Mutational analysis of a minibinder against a Sulfolobaceae universal stress protein

The target was a universal stress protein from Sulfolobaceae.

Target sequence: MRVIIGYDGSEQARRALNFAKNLLIPINPQEIEPLRQPDEIYIVTVINERKQTPDQVVINKEKAKQIQLDALGELRGYSVKAEIVEGKNVSDSILNVCYQIGCDLIIVGSRGLTGVKGAVLGSVSSELLAKTKVPLLVVK

Starting binder sequence: MLKLKFFKSYLEPVKKILEELGIEYKIKKRKRKLKYPDAIEIMEDGDEAIIGGSLESFLKILRFYLEKKKKQGIKVELEPVPDDEYEEEEQ

The two are predicted to dock like this:
Amino acid sequence: MRVIIGYDGSEQARRALNFAKNLLIPINPQEIEPLRQPDEIYIVTVINERKQTPDQVVINKEKAKQIQLDALGELRGYSVKAEIVEGKNVSDSILNVCYQIGCDLIIVGSRGLTGVKGAVLGSVSSELLAKTKVPLLVVK
Amino acid sequence: MLKLKFFKSYLEPVKKILEELGIEYKIKKRKRKLKYPDAIEIMEDGDEAIIGGSLESFLKILRFYLEKKKKQGIKVELEPVPDDEYEEEEQ
């Protein structure tokens, strides 16, 4: 499968990465008879353009690179591609990457760095759940 | 123990997957509402996730999940919920 993991470096996003290992096939599976071909994982980090000064843009790009390096370390042994994108809406940016690559699955944490008061789902996961045309896995 | 909670109308497709994979399961009836309509809730050892989307699409993802979990040895408990009992109206 081509799989998107939305990743912002939050604890919930990290739990989503680790939960995804229960589903995804690595490059060199330990099983002699793999169920299917290795999955292609696209780690998508969105830099939100709306509330950034020029100096903040530079800082956020460096932060996004560190976030991506962290995800690559967690997914050692998997086929992983880094996708740092800039967008005004995080969920729409994730969906746009999915449509551009022809993704088969989107995986996200239930909440990101910006929590929603009292909600089980954050704004990104709830918007994706309402908008997605492909399967969505939300990890708590 | 792997627990799957979903609308009762999904029960037969879910049972079919488990039976095709040769996975033993039990069906538990509980008075708990479903948190997310049109989704399958997955619980294992404190880990919680949901699979959303169309019925065919999340059955596919559920199948892939179960195929991998089967190789690790699992026991499955199904918790079908009447389709009109969910927590969407929760405040």

All structures and binding outcomes described here were computational predictions, not measurements.

The first candidate, Y65E+K71M, was predicted to engage the target far more weakly than the starting design, which remained the baseline. Both positions lay in the binder's second helix. The Y65 ring had rested against target F19 and N22, whereas glutamate only grazed target L23. M71 kept the contact with target L35 and reached I32, but lacked the lysine's hydrogen bond to the target backbone at E33. Placing a charge beside a largely nonpolar surface was a plausible cause, although the mutations were not separated.

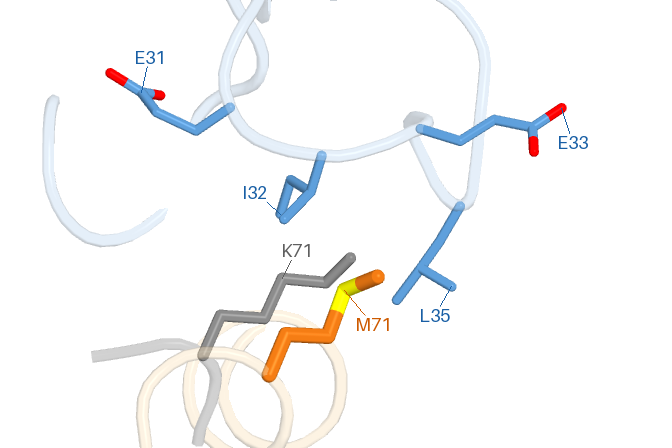
Binder K71M near target E31, I32, E33 and L35, with the old side chain gray, the new one orange and target residues blue. Each close-up shows one of several predicted models, with close polar atoms joined by dashes; the description keeps to bonds found in a majority of the models.

I61A was likely to be highly detrimental to binding relative to the baseline. From the second helix, I61 had nestled among target M1, L23, L105 and P135; with alanine, the binder could not be placed reliably. A methyl group was presumably too small to fill this hydrophobic patch, and isoleucine was kept.

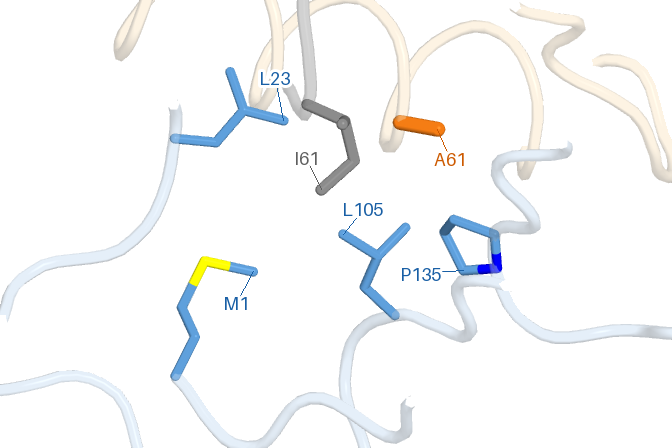
Binder I61A with target M1, L23, L105 and P135.

D47E+E67R hindered predicted binding and was discarded. In the binder's fourth strand, D47 had lain against target F19, while the longer glutamate only brushed F19 and N22. In the second helix, R67 exchanged contact with target L35 for a salt bridge to E33. Binder I61 also lost target L23, and binder K71 lost its hold on target E33 and L35, so the new ion pair may not have repaid the disturbance around it.

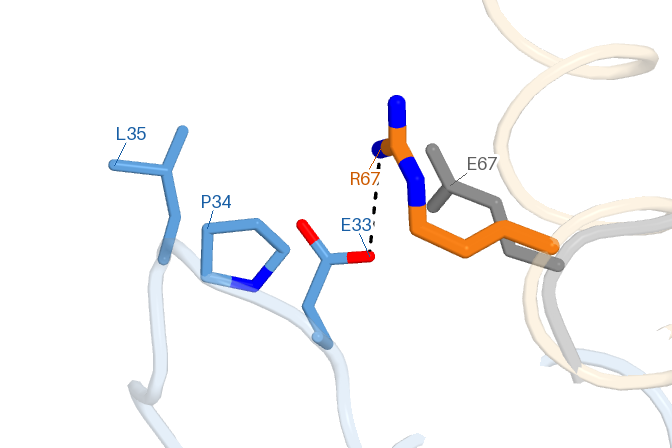
Binder E67R with target E33, P34 and L35.

As a result of I50M+S57G, computed affinity increased, and this candidate became the baseline. Position 50, in the fourth strand, kept its backbone hydrogen bond and packing with target V138, while the longer, flexible methionine also reached target L129. Glycine at 57, in the second helix, gave up most of the serine's contact with target P135, and binder K71 lost its hydrogen bond to target E33. Either broader hydrophobic contact or extra room beside the proline could have accounted for the gain.

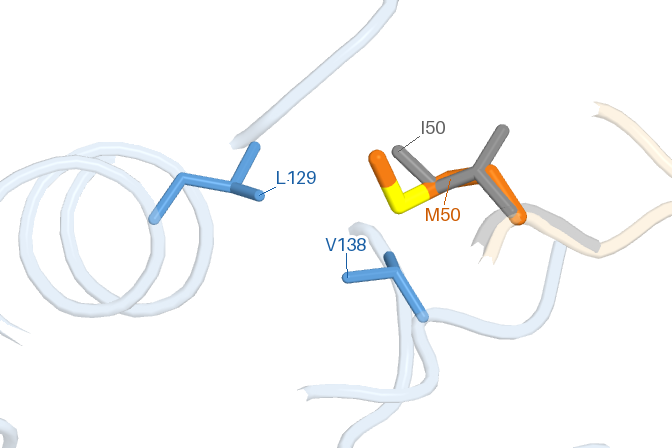
Binder I50M with target L129 and V138.

Compared with the new baseline, the A49I+K68R candidate bound much more weakly in the prediction and was dropped. I49, in the fourth strand, met the same target residues as alanine, F19 and V139. In the second helix, R68 kept the hydrogen bond to the target L24 backbone but lost the one to K21, along with packing against N22, L23 and L35. Binder Y36 and M50 gained hydrophobic contacts, but binder D47 parted from target F19, and binder Y65 and K69 from target N22. One or both larger side chains may have shifted the binder.

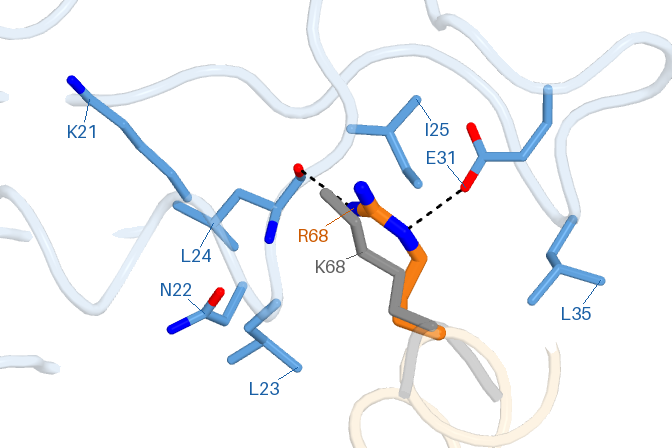
Binder K68R with target K21 through I25, E31 and L35.

For the D47E+K69R candidate, predicted binding improved, and both mutations were carried forward. E47 again only skimmed target F19 and N22, while R69, in the second helix, lay against target N22 as lysine had. Binder K71 recovered its hydrogen bond to the target E33 backbone, which may have contributed. Because D47E had now appeared in both a weaker and a stronger candidate, E67R seemed the likelier source of the earlier loss.

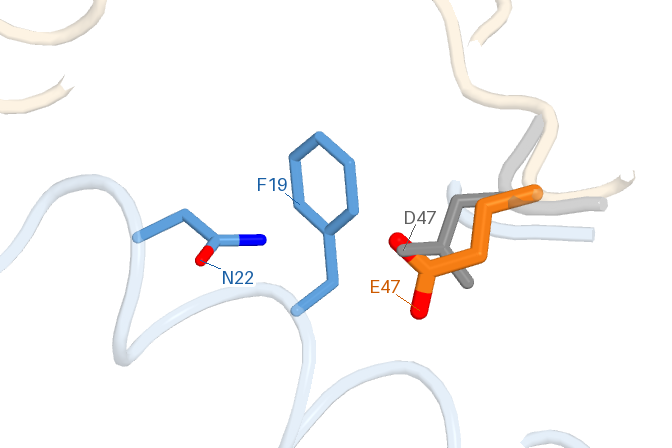
Binder D47E with target F19 and N22.

Modelled engagement of the target by the M43F+F64K candidate was essentially unchanged, and the baseline stood. Position 43, in the third strand, made no lasting target contact with either side chain. In the second helix, F64 had packed against target M1 and R36; lysine met M1 and L23 and formed a salt bridge with target D39. This may have offset the contacts that binder E67 and K68 lost with target L35, and binder K71 with target E31.

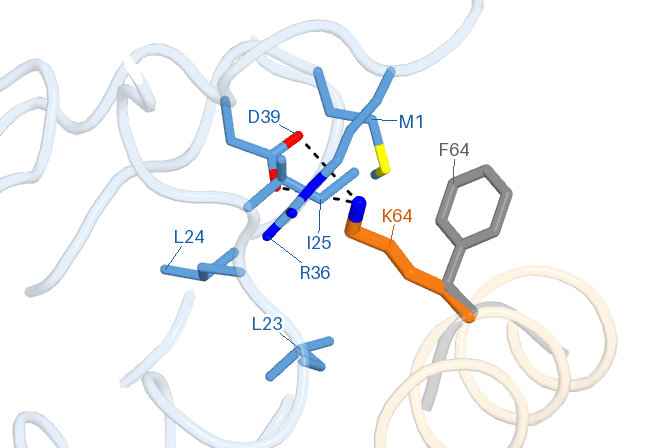
Binder F64K with target M1, L23, R36, D39 and nearby residues.

G57V was predicted to be strongly detrimental to binding and was not retained. Valine pressed against target P135, which glycine had scarcely reached, while farther along the helix binder K68 lost target L35 and binder K71 lost target E31. The branched side chain probably acted as a wedge where the helix needed to approach closely, illustrating how a local contact can come at the expense of the overall fit.

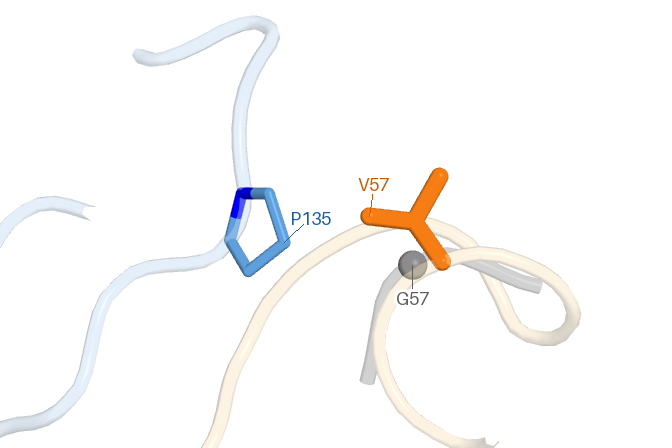
Binder G57V with target P135.

F64I+E88R was roughly neutral for computed binding and was not adopted. I64 contacted target M1 and L23 in place of M1 and R36, while binder I61 lost its own contacts with target M1 and L23. Hydrophobic packing thus appeared to have been redistributed between neighbouring helical turns. Binder position 88, in a loop, had no stable target contact with either charge.

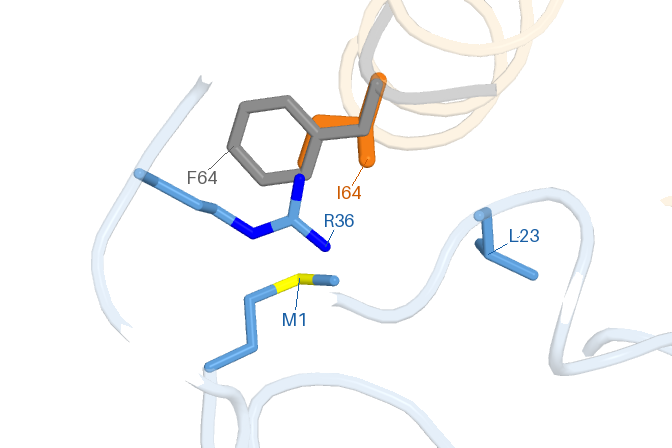
Binder F64I with target M1, L23 and R36.

With G52N+E89W, predicted affinity held, leaving the baseline in place. N52 preserved the fourth strand's backbone hydrogen bond to target L136 and added contact with L129. In a binder loop, E89 had just grazed target V120, whereas tryptophan settled against L121. Strand pairing apparently did not require glycine here, but the contacts did not explain why the added packing brought no gain.

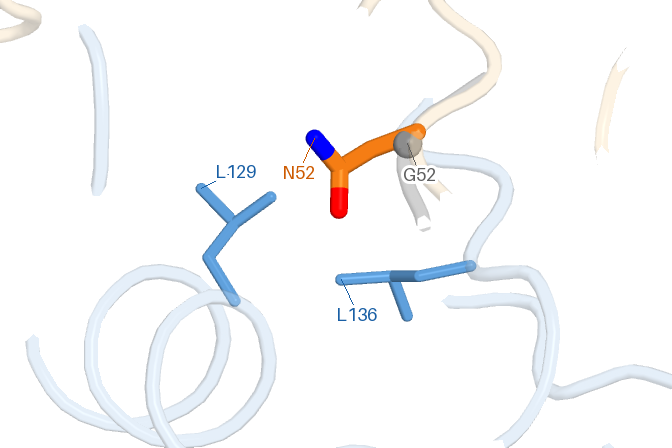
Binder G52N with target L129 and L136.

Against the baseline, the E47L+F58Y candidate was expected to bind more weakly and was set aside. Leucine at 47 remained as marginal to target F19 and N22 as glutamate had been. In the second helix, tyrosine lost the faint contact of F58 with target P135. These small changes offered little explanation, although a leucine left mostly unpacked could have been unfavorable.

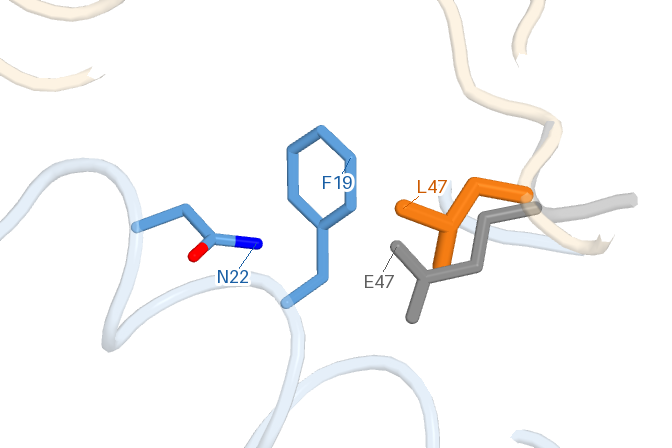
Binder E47L with target F19 and N22.

For the Y36I+E88D candidate, modelled binding stayed about the same, and neither mutation was kept. Binder loop residue Y36 had covered target V120 and L121, while isoleucine covered L121 and L129, suggesting that this nonpolar surface accepted either an aromatic or an aliphatic partner. Binder position 88 again formed no persistent contact.

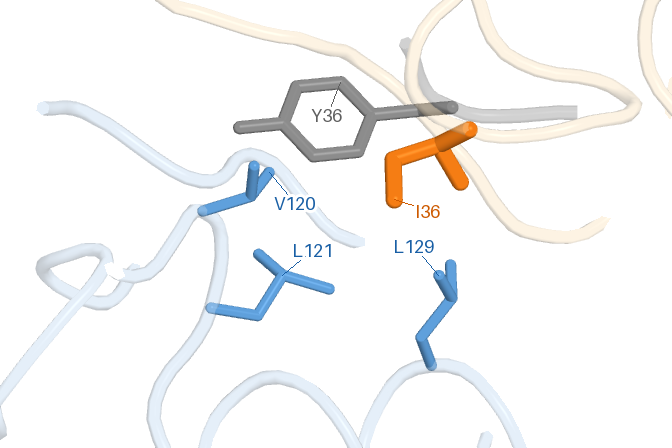
Binder Y36I with target V120, L121 and L129.

Predicted engagement by the E48Q+Y65H candidate waned sharply, and the baseline was retained. Q48, in the fourth strand, kept its backbone pairing and packing with target K140 and formed a further hydrogen bond to it. H65 barely reached target F19, N22 and L23, all of which tyrosine had contacted. Binder R69 also lost target N22, although binder E47 gained target F19. The smaller, more polar ring at 65 was the likelier cause, consistent with the candidate containing Y65E.

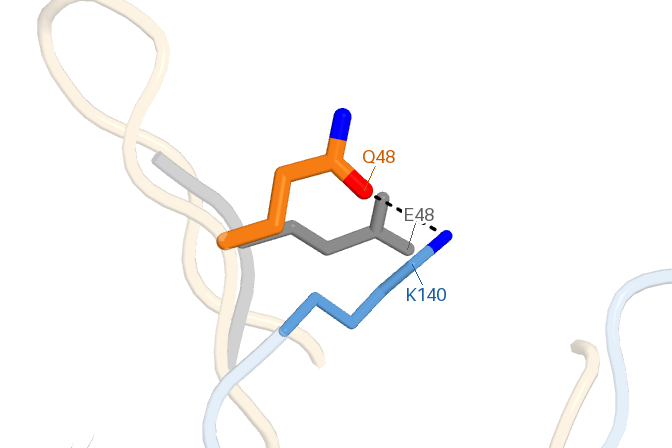
Binder E48Q with target K140.

F58K was likely to be beneficial for binding, according to the prediction, and entered the baseline. Phenylalanine had only brushed target P135, and lysine made no sustained target contact, so the contacts did not explain the gain. A charged, helix-compatible residue may simply have suited a position outside the packed interface better than an aromatic ring, a reading compatible with the earlier candidate containing F58Y.

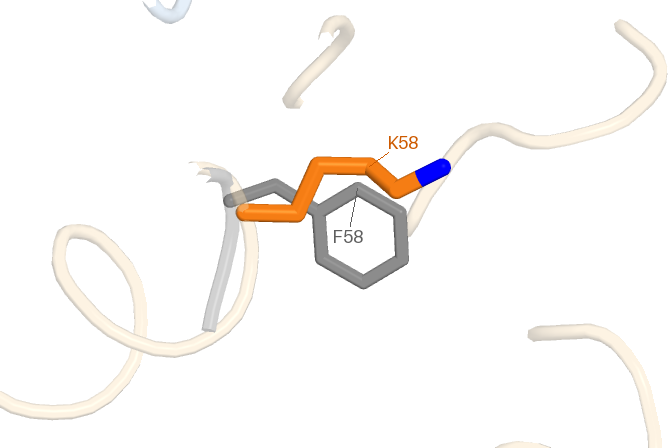
Binder F58K, with no target residue near enough to be drawn.

I61H+Y65R severely hindered predicted binding and was rejected. Binder I61 had filled the patch formed by target M1, L23, L105 and P135, and binder Y65 had covered target F19 and N22. With polar replacements at both sites, no dependable bound arrangement emerged. Their separate effects were unresolved, but the result agreed with the earlier losses at each position.

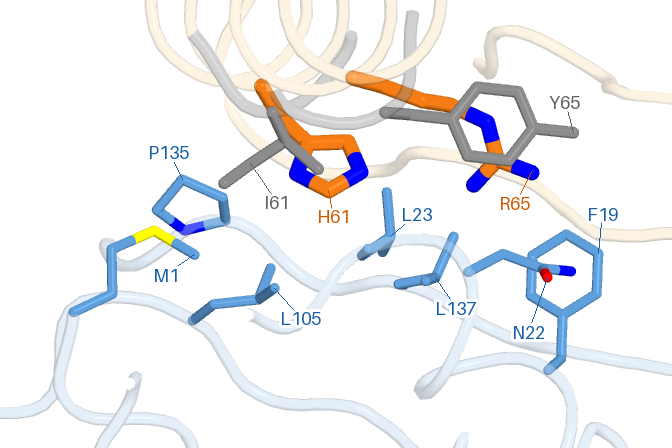
Binder I61H+Y65R with target M1, F19, N22, L23, L105, P135 and L137.

Following E48Q+Q72D, computed affinity held, and the baseline was unchanged. Q48 lost the salt bridge to target K140 but preserved the backbone pairing and packing. In the second helix, D72 gave up a marginal contact with target N22. Binder K71 gained a salt bridge to target E31, while binder M50 lost target L121. Tolerance of E48Q here further implicated Y65H in the earlier decline.

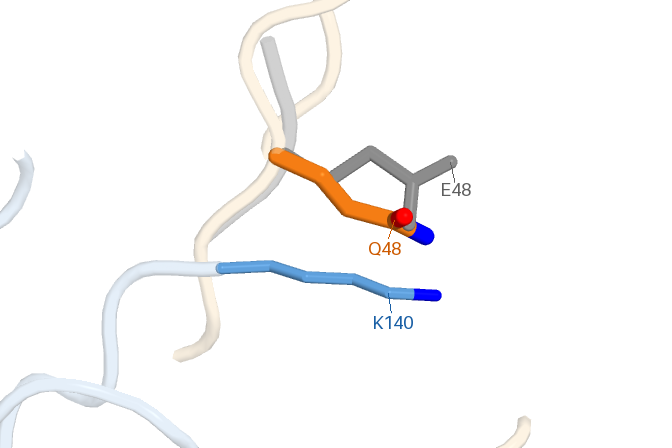
Binder E48Q beside target K140.

The best design carried D47E+I50M+S57G+F58K+K69R. It had a confidently modelled interface and was predicted to bind far better than the starting design.

Final binder sequence: MLKLKFFKSYLEPVKKILEELGIEYKIKKRKRKLKYPDAIEIMEDGEEAMIGGSLEGKLKILRFYLEKRKKQGIKVELEPVPDDEYEEEEQ

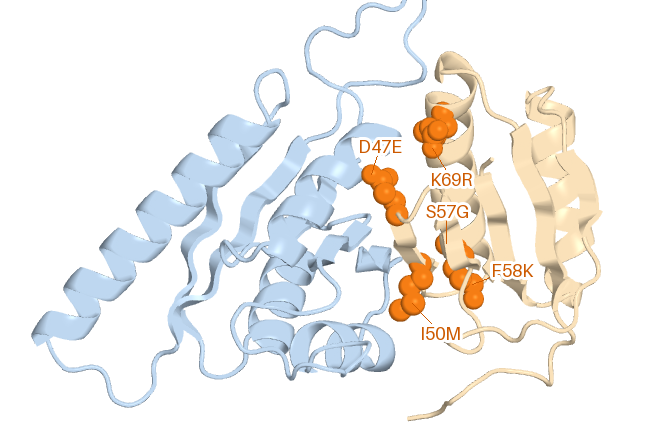
The final complex, with the target pale blue, the binder pale orange and side chains that differ from the start as orange spheres.

Overall, the predictions favored a binder that paired one strand with the target and laid a helix alongside. Binder positions 48, 50 and 52 made backbone hydrogen bonds to target K140, V138 and L136, respectively, and tolerated some side-chain variation. The favored strand had a small alanine at 49 against target F19 and V139, and a long nonpolar methionine at 50 reaching target L121 and L129, supported by a hydrophobic loop residue at binder position 36.

On the helix, the predictions favored a bulky aliphatic residue at 61 for the patch around target L23 and L105, tyrosine at 65 against target F19 and N22, glycine at 57 beside target P135, and lysine at 58. Binder K68 supplied hydrogen bonds to the target backbone and binder R69 met target N22, while position 64 accepted varied side chains with substantial hydrocarbon portions. They disfavored valine at 57, a small or polar residue at 61, charged or smaller polar replacements at 65, and joint enlargement of 49 and 68. Added salt bridges or packing brought no predicted benefit where established contacts along the helix were lost in exchange.